Mutations in a minibinder designed against Orenia rubrerythrin

The target was rubrerythrin from Orenia: MNIYDFAIDFEQENKDYYEECAKQTRDSNLKRIFNYLAKEERRHEEIVKKLKQEEEVAEIESDILPKAAEVFKEIAKDISVNSEKPVQEDVNLYRKAVEMERSSYNFYQQKAEEVDNPVIQEAFLKLAKEEKRHEIIMDNIVEHLERPLNWIEDAEFNHLDEY

Starting binder: QRSFFRILTDDEIREEAAKFFDKYISAYSDDGDPKRRELLRRYAAEVRESILASVFSSGGKTLTSIDNFLLMFQGILQVDQQVSEELRRQQ

Predicted starting complex, target first:
Amino acid sequence: MNIYDFAIDFEQENKDYYEECAKQTRDSNLKRIFNYLAKEERRHEEIVKKLKQEEEVAEIESDILPKAAEVFKEIAKDISVNSEKPVQEDVNLYRKAVEMERSSYNFYQQKAEEVDNPVIQEAFLKLAKEEKRHEIIMDNIVEHLERPLNWIEDAEFNHLDEY
Amino acid sequence: QRSFFRILTDDEIREEAAKFFDKYISAYSDDGDPKRRELLRRYAAEVRESILASVFSSGGKTLTSIDNFLLMFQGILQVDQQVSEELRRQQ
């Protein structure tokens, strides 16, 4: 089974989509998150290329959740200092990113079930976990943009510490 | 207009769907179980046509490049689920 090229292709699409989100947003904090996510998708592409070539891969697990949490703290701080409503964002672009990450998660989960090689199986399960973390980050951005400002009293976002 | 947010024509939707599903199926060419390859081809054709029928029956609905990609990605995940389910029944 040669599914690595398919995965490489969608990781490139995911990276390009986050780069486009970074260009579109007028919020410098969201731009930072999108750039972090684009770098993670590039790293996933390189991991899959190494798996395809039967090369040893470095640590797959990332520090993306702590990085995102620091940015979310800055977002919460900016809201408390500035009572004006932030510039409206196109939340639908970010909902599509949630769908994209969910599909990537499901892909790696399904492919982990197909492979007999335990090294490849473990790598796919770890990549799936990383995509779930990306989904959680984007879902929190969508929720943040849809909630009234006075409902953001705590800096914690749901499920960030579960993965 | 940016390629992700460009609204696709009906012909572009069909062409991109065919390319996406063909790319996925070709990942299993010459590899693995011939039965799996046969099931993949059959379910891919059925799922692709079902998605296209749904898209075009909506009338007036617009699809951007990213929308089409997401629909087709969900489509191949559905194909995998159906193939896996069928292979399991035959055990």
């Amino acid at each position: 089974m040669n599914i690595y090229d398919f995965a490489i292709d969608f990781e490139q699409e995911n990276k390009d989509y986050y780069e486009e989100c970074a260009k579109q947003t007028r919020d410098s904090n969201l731009k930072r998150i999108f750039n972090y996510l684009a770098k993670e998708e590039r790293r996933h592409e390189e991991i899959v290329k190494k798996l395809k070539q039967e090369e040893e891969v470095a640590e797959i697990e990332s520090d993306i959740l702590p990085k995102a949490a620091e940015v979310f703290k800055e977002i919460a701080k900016d809201i408390s200092v500035n009572s004006e409503k932030p510039v409206q964002e196109d939340v639908n672009l970010y909902r599509k990113a949630v769908e994209m990450e969910r599909s990537s998660y499901n892909f790696y989960q399904q492919k982990a079930e197909e492979v007999d090689n335990p090294v490849i199986q473990e790598a796919f399960l770890k990549l799936a976990k990383e995509e779930k973390r990306h989904e959680i980050i984007m879902d929190n951005i969508v929720e943040h943009l849809e909630r009234p400002l006075n409902w953001i009293e705590d800096a914690e976002f749901n499920h960030l510490d579960e993965y | 207009q940016r390629s992700f947010f460009r609204i696709l024509t009906d012909d572009e939707i069909r062409e991109e769907a065919a390319k996406f599903f063909d790319k996925y199926i070709s990942a299993y060419s010459d590899d693995g179980d011939p039965k799996r390859r046969e099931l993949l081809r059959r379910y891919a054709a059925e799922v692709r046509e079902s998605i296209l029928a749904s898209v075009f029956s909506s009338g007036g609905k617009t699809l951007t490049s990213i929308d089409n990609f997401l629909l087709m990605f969900q489509g191949i995940l559905q194909v995998d689920q159906q193939v896996s389910e069928e292979l399991r029944r035959q055990q």

All structures, and all gains, losses and neutral effects reported here, were computed rather than measured.

Round 1 introduced Lys23Ala and Asp67Ala, and predicted engagement of the target waned sharply. In the parent, binder Lys23 (helix 1) and Asp67 (helix 3) formed salt bridges with target Asp9 and Lys96, respectively. Alanine can form neither, which may explain why no reliable complex emerged. The starting design remained the parent.

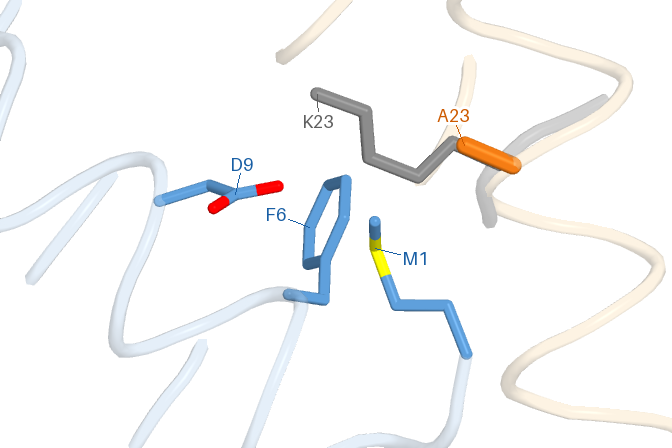
Lys23Ala near target Met1, Phe6 and Asp9, with the old side chain gray, the new one orange and target residues blue. The close-ups each come from a single predicted structure, whose polar contacts are dashed; the discussion ignores those that don't recur across predictions.

In round 2, Tyr24Phe with Asp67Asn gave a predicted much weaker binder. Tyr24, in binder helix 1, had touched target Ile3, Phe6 and Lys111 and hydrogen-bonded to the lysine; phenylalanine, lacking the hydroxyl, kept only Phe6. The salt bridge to target Lys96 became a hydrogen bond. Either loss could have mattered.

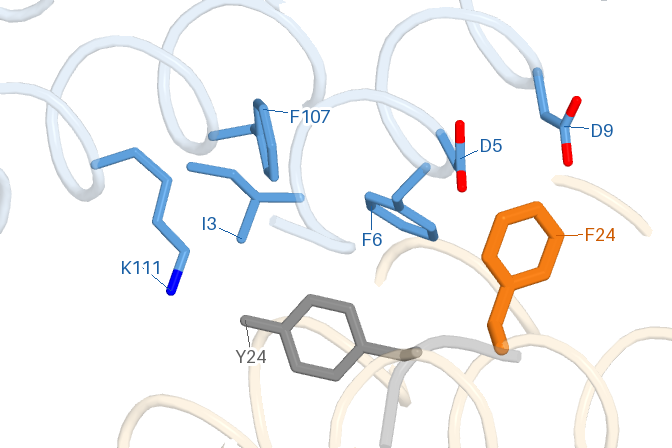
Tyr24Phe near target Ile3, Phe6 and Lys111.

With Phe4Met and Ala27Glu in round 3, the binder was predicted to hold the target far less firmly. Binder loop residue Phe4 had rested on target Asp16, Tyr17 and Glu20, and helix 1 residue Ala27 on target Asn2 and Ile3. The variant could not be placed reliably, leaving its contacts unknown.

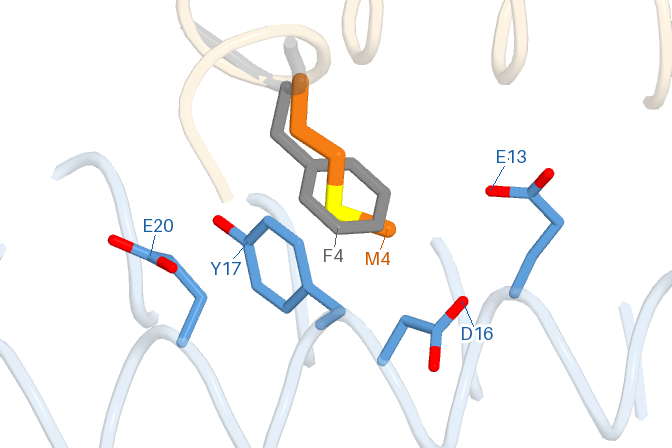
Phe4Met near target Asp16, Tyr17 and Glu20.

Round 4 altered the binder by Phe4Met and Asp80Ser, and its predicted grip tightened. Met4 kept the contacts of phenylalanine, pointing to Ala27Glu as the likelier problem in round 3. In binder helix 3, Asp80 had paired with target Lys111 but lay near the like-charged Glu114. Serine hydrogen-bonded to Lys111 instead, plausibly relieving that repulsion. This variant became the parent.

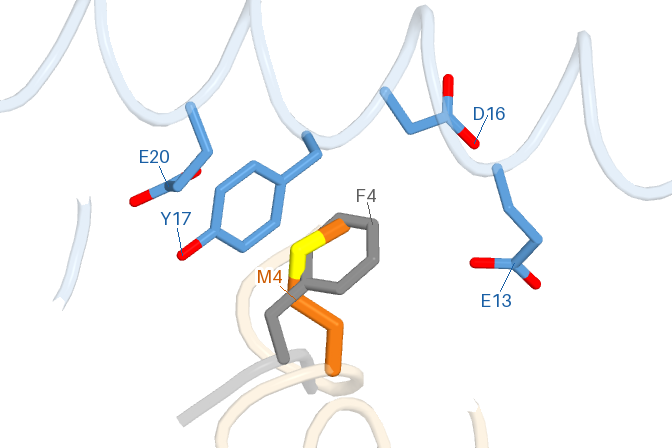
Phe4Met near target Glu13, Asp16, Tyr17 and Glu20.

Swapping in Tyr24Leu and Gln81Leu in round 5 left the binder much weaker in the prediction. Like phenylalanine, binder Leu24 retained only target Phe6, while position 81 grazed target Gln110 both before and after. Binder Tyr28 also lost target Glu114. The removal of Tyr24 seemed the likelier cause.

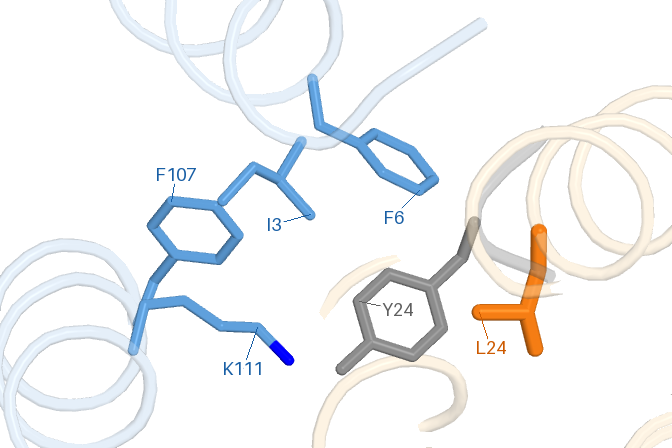
Tyr24Leu near target Ile3, Phe6 and Lys111.

Round 6 combined Ala27His and Ser80Gln, and computed engagement fell steeply. Binder His27 left target Asn2 and Ile3 for Met1. Gln80 exchanged the hydrogen bond to target Lys111 for one to Glu114 and a contact with Gln110. Both larger side chains may have fitted poorly where small ones had sat.

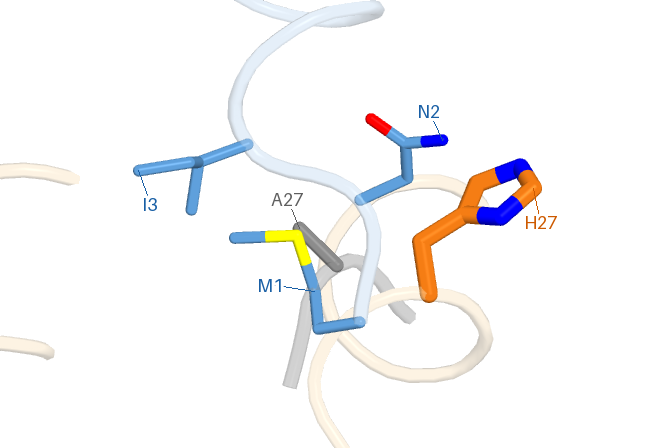
Ala27His near target Met1, Asn2 and Ile3.

In round 7, Tyr28His with Leu77Glu was predicted to make a far worse binder, with no dependable bound structure. Tyr28, in binder helix 1, had touched target Ile3 and hydrogen-bonded to Lys111 and Glu114, a span histidine may be too short to cover. Leu77, in helix 3, had lain against target Ser103, Asn106 and Phe107, where a partly buried charge could be costly.

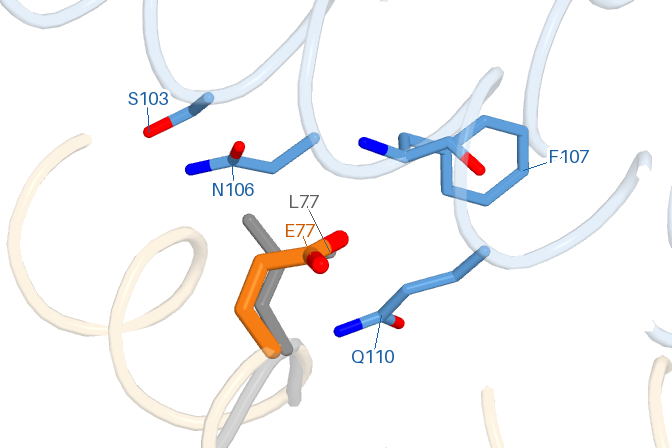
Leu77Glu laid onto the parent's pose, near target Ser103, Asn106, Phe107 and Gln110.

With Phe5Val and Tyr24Lys in round 8, the modelled hold was far less firm, and the binder's position was uncertain. Binder loop residue Phe5 had covered target Tyr17, Glu20 and Leu93, which the smaller valine would probably do less well. Lys24 removed the tyrosine and risked repelling target Lys111.

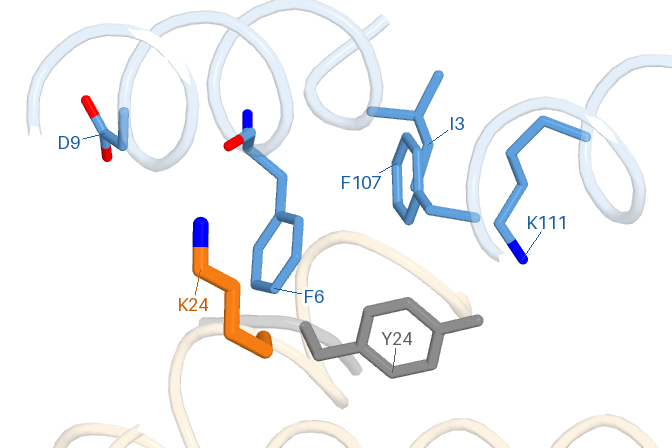
Tyr24Lys laid onto the parent's pose, near target Ile3, Phe6 and Lys111.

Round 9 altered the binder by Met4Trp and Leu77Asn, which tightened its predicted grip. Binder Trp4 kept target Tyr17 and exchanged Asp16 and Glu20 for Glu13. Asn77 still touched target Asn106 and Phe107 and added a hydrogen bond to the Ser103 backbone. A broad ring and a neutral amide may each have helped, and both were carried into the new parent.

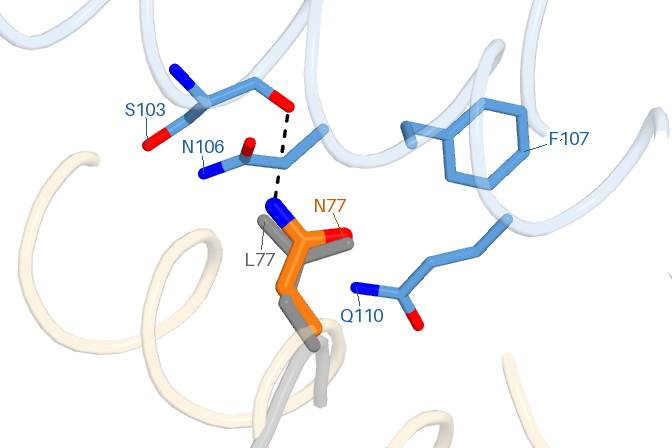
Leu77Asn near target Ser103, Asn106, Phe107 and Gln110.

Swapping in Ile76Val and Ser80Asp in round 10 weakened predicted binding. In binder helix 3, the shorter Val76 kept target Phe6 but lost Phe107. Ser80, which in this parent hydrogen-bonded to target Gln110, Lys111 and Glu114, gave way to a salt bridge with Lys111 and a like charge beside Glu114. Binder Tyr24 also lost Lys111, suggesting a wider disturbance.

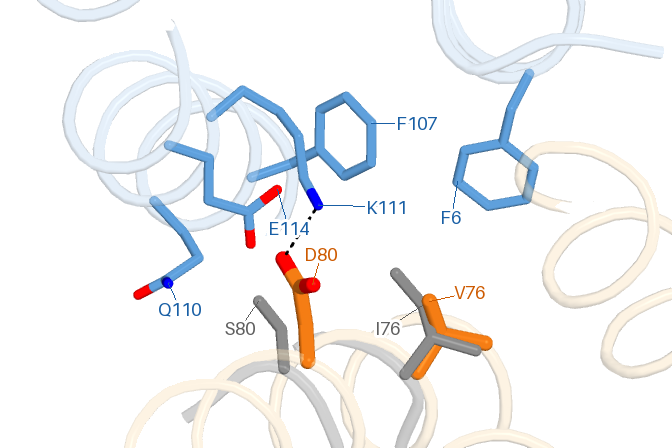
Ser80Asp and Ile76Val near target Phe6, Phe107, Gln110, Lys111 and Glu114.

Round 11 tested Ala27Arg and Tyr28Leu, and predicted engagement waned. Binder Arg27 left target Asn2 and Ile3 for Met1, Asp5 and a salt bridge with Asp9. Leu28 kept target Ile3 but could not hydrogen-bond to Lys111 or Glu114. The new ion pair apparently did not offset these losses.

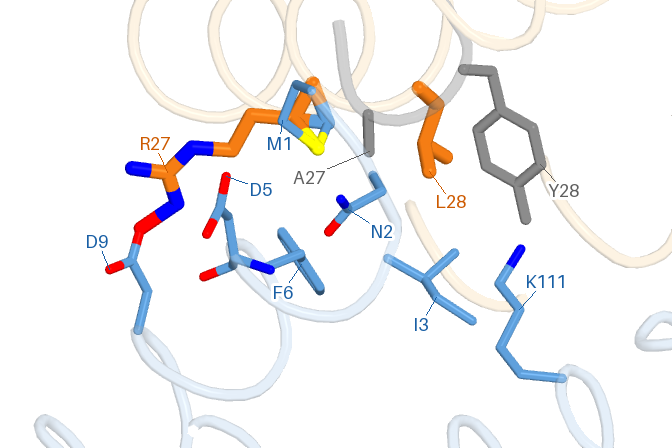
Ala27Arg and Tyr28Leu near target Asn2, Ile3, Asp5, Asp9 and Lys111.

In round 12, Ile66Val with Gln81Met was predicted to be roughly neutral, and the parent was kept. In binder helix 3, Val66 touched target Tyr17 and Lys96 as isoleucine had. Position 81 bonded to target Gln110 through its own backbone, which probably made its side chain less important.

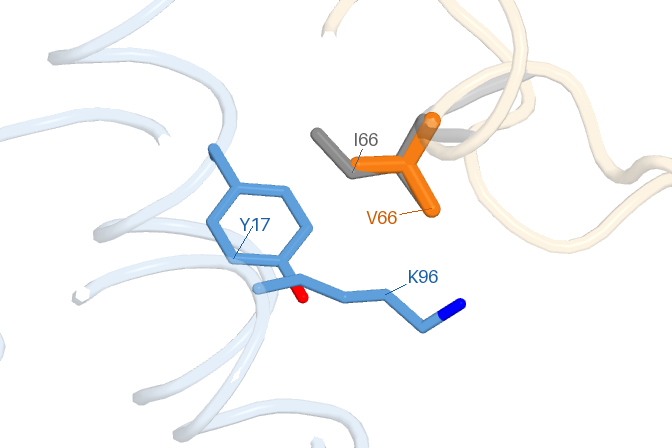
Ile66Val near target Tyr17 and Lys96.

With Ser3Asp and Glu46Leu in round 13, the binder was expected to hold the target about as firmly as the parent, which was retained. Neither position, in the binder's opening loop and helix 2 respectively, touched the target consistently before or after, in keeping with the neutral result.

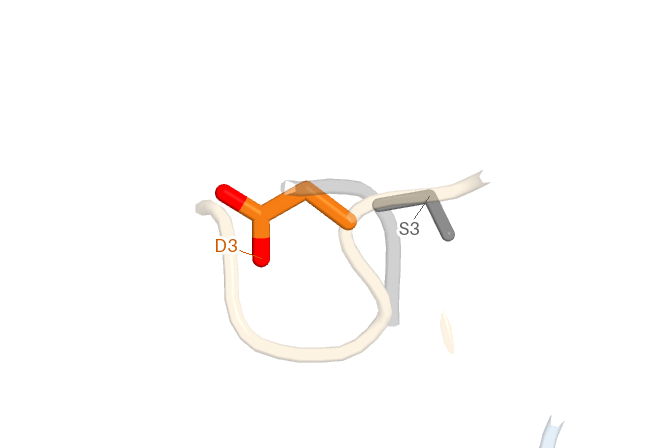
Ser3Asp, with no target residue close enough to be drawn.

Round 14 altered the binder by Ala27Arg and Asp67Glu, loosening its computed grip. Binder Arg27 formed salt bridges with target Asp5 and Asp9 but gave up Ile3. Glu67 touched target Lys96 without the former salt bridge, suggesting that length mattered as well as charge. Binder Tyr24 and Tyr28 also lost packing against target Lys111 and Glu114, respectively.

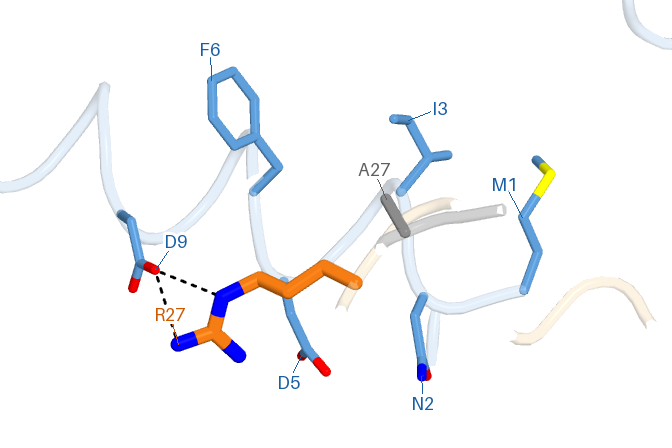
Ala27Arg near target Asn2, Ile3, Asp5, Phe6 and Asp9.

Swapping in Lys23Val and Tyr28Leu in round 15 produced a weaker predicted binder. Binder Val23 touched target Phe6 and Asp9 but lost Met1 and the salt bridge, while Leu28 made no lasting contact. Helix 1 thus gave up polar anchors at both positions, a plausible cause of the decline.

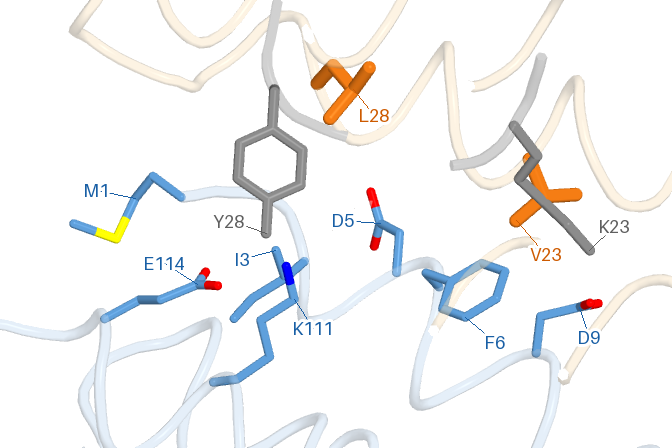
Lys23Val and Tyr28Leu near target Ile3, Phe6, Asp9, Lys111 and Glu114.

Round 16 introduced Lys23Tyr and Asn77Leu, and modelled engagement diminished. Binder Tyr23 kept target Met1 and Phe6 but replaced the salt bridge with hydrogen bonds to Asp9 and the Asp5 backbone. Leu77 lost the hydrogen bond to the target Ser103 backbone. This was consistent with a benefit from Asn77, without isolating it.

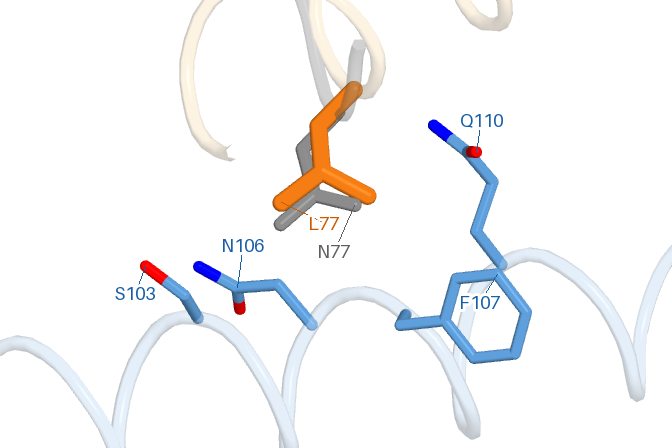
Asn77Leu near target Ser103, Asn106, Phe107 and Gln110.

In round 17, Leu70Val with Ser80Asp gave a predicted far worse binder. In binder helix 3, Val70 kept target Glu99 and Met100 but no longer reached Lys96. Asp80 again paired with target Lys111 while sitting near Glu114. The drop exceeded that of round 10, which shared Ser80Asp, suggesting that shortening Leu70 cost more than shortening Ile76.

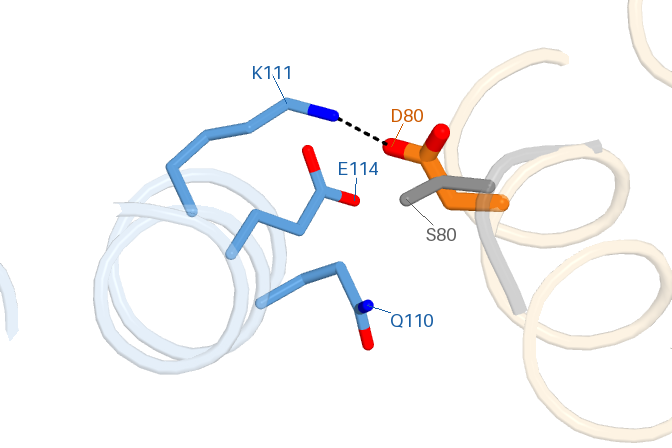
Ser80Asp near target Gln110, Lys111 and Glu114.

With Lys23Ile and Ala27Arg in round 18, the binder was predicted to hold the target less firmly. Binder Ile23 kept only target Phe6, and Arg27 found no stable partner. Target Asp9 thus lost its salt bridge without gaining one from arginine, which may have contributed.

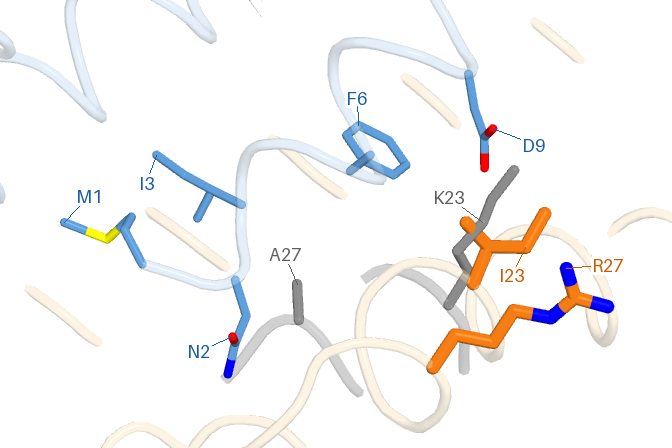
Lys23Ile and Ala27Arg near target Asn2, Ile3, Phe6 and Asp9.

The best design was that of round 9, carrying Phe4Trp, Leu77Asn and Asp80Ser relative to the start. Its complex was modelled with confidence, and it was predicted to bind far better than the starting design.

Final binder: QRSWFRILTDDEIREEAAKFFDKYISAYSDDGDPKRRELLRRYAAEVRESILASVFSSGGKTLTSIDNFLLMFQGINQVSQQVSEELRRQQ

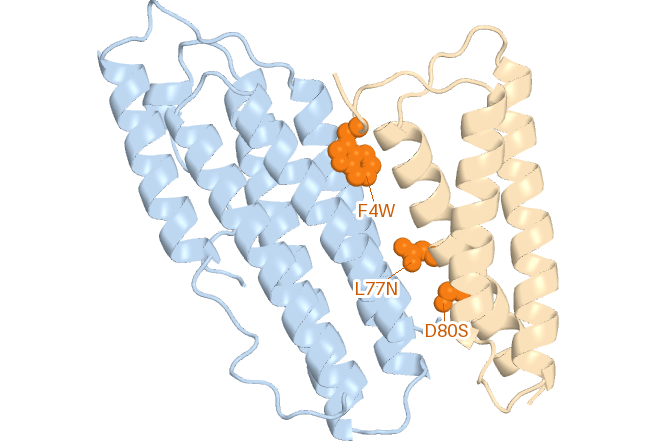
The final complex, with the target pale blue, the binder pale orange and side chains that differ from the start as orange spheres.

The predictions favored a hydrophobic core edged by well-matched polar groups, although paired mutations left individual contributions uncertain. In binder helix 1, they favored Lys23 opposite target Asp9, a small Ala27 against target Asn2 and Ile3, and tyrosines at 24 and 28, whose rings packed near target Ile3 while their hydroxyls reached Lys111 or Glu114. In the binder loop, they favored large hydrophobic residues at 4 and 5, ultimately tryptophan and phenylalanine, over target Tyr17.

In binder helix 3, the preferred residues were Asp67 opposite target Lys96, full-length Leu70 and Ile76 over target Met100 and Phe107, respectively, and small neutral polar groups at 77 and 80, facing the target Ser103 backbone and the Lys111 and Glu114 pair. Binder Phe20, Phe69 and Phe73 also packed against the target but were never varied, while positions 3, 46, 66 and 81 tolerated the substitutions of rounds 12 and 13. The predictions argued against replacing either tyrosine, breaking either salt bridge, enlarging position 27, shortening 5, 70 or 76, or placing an acid at 77 or 80.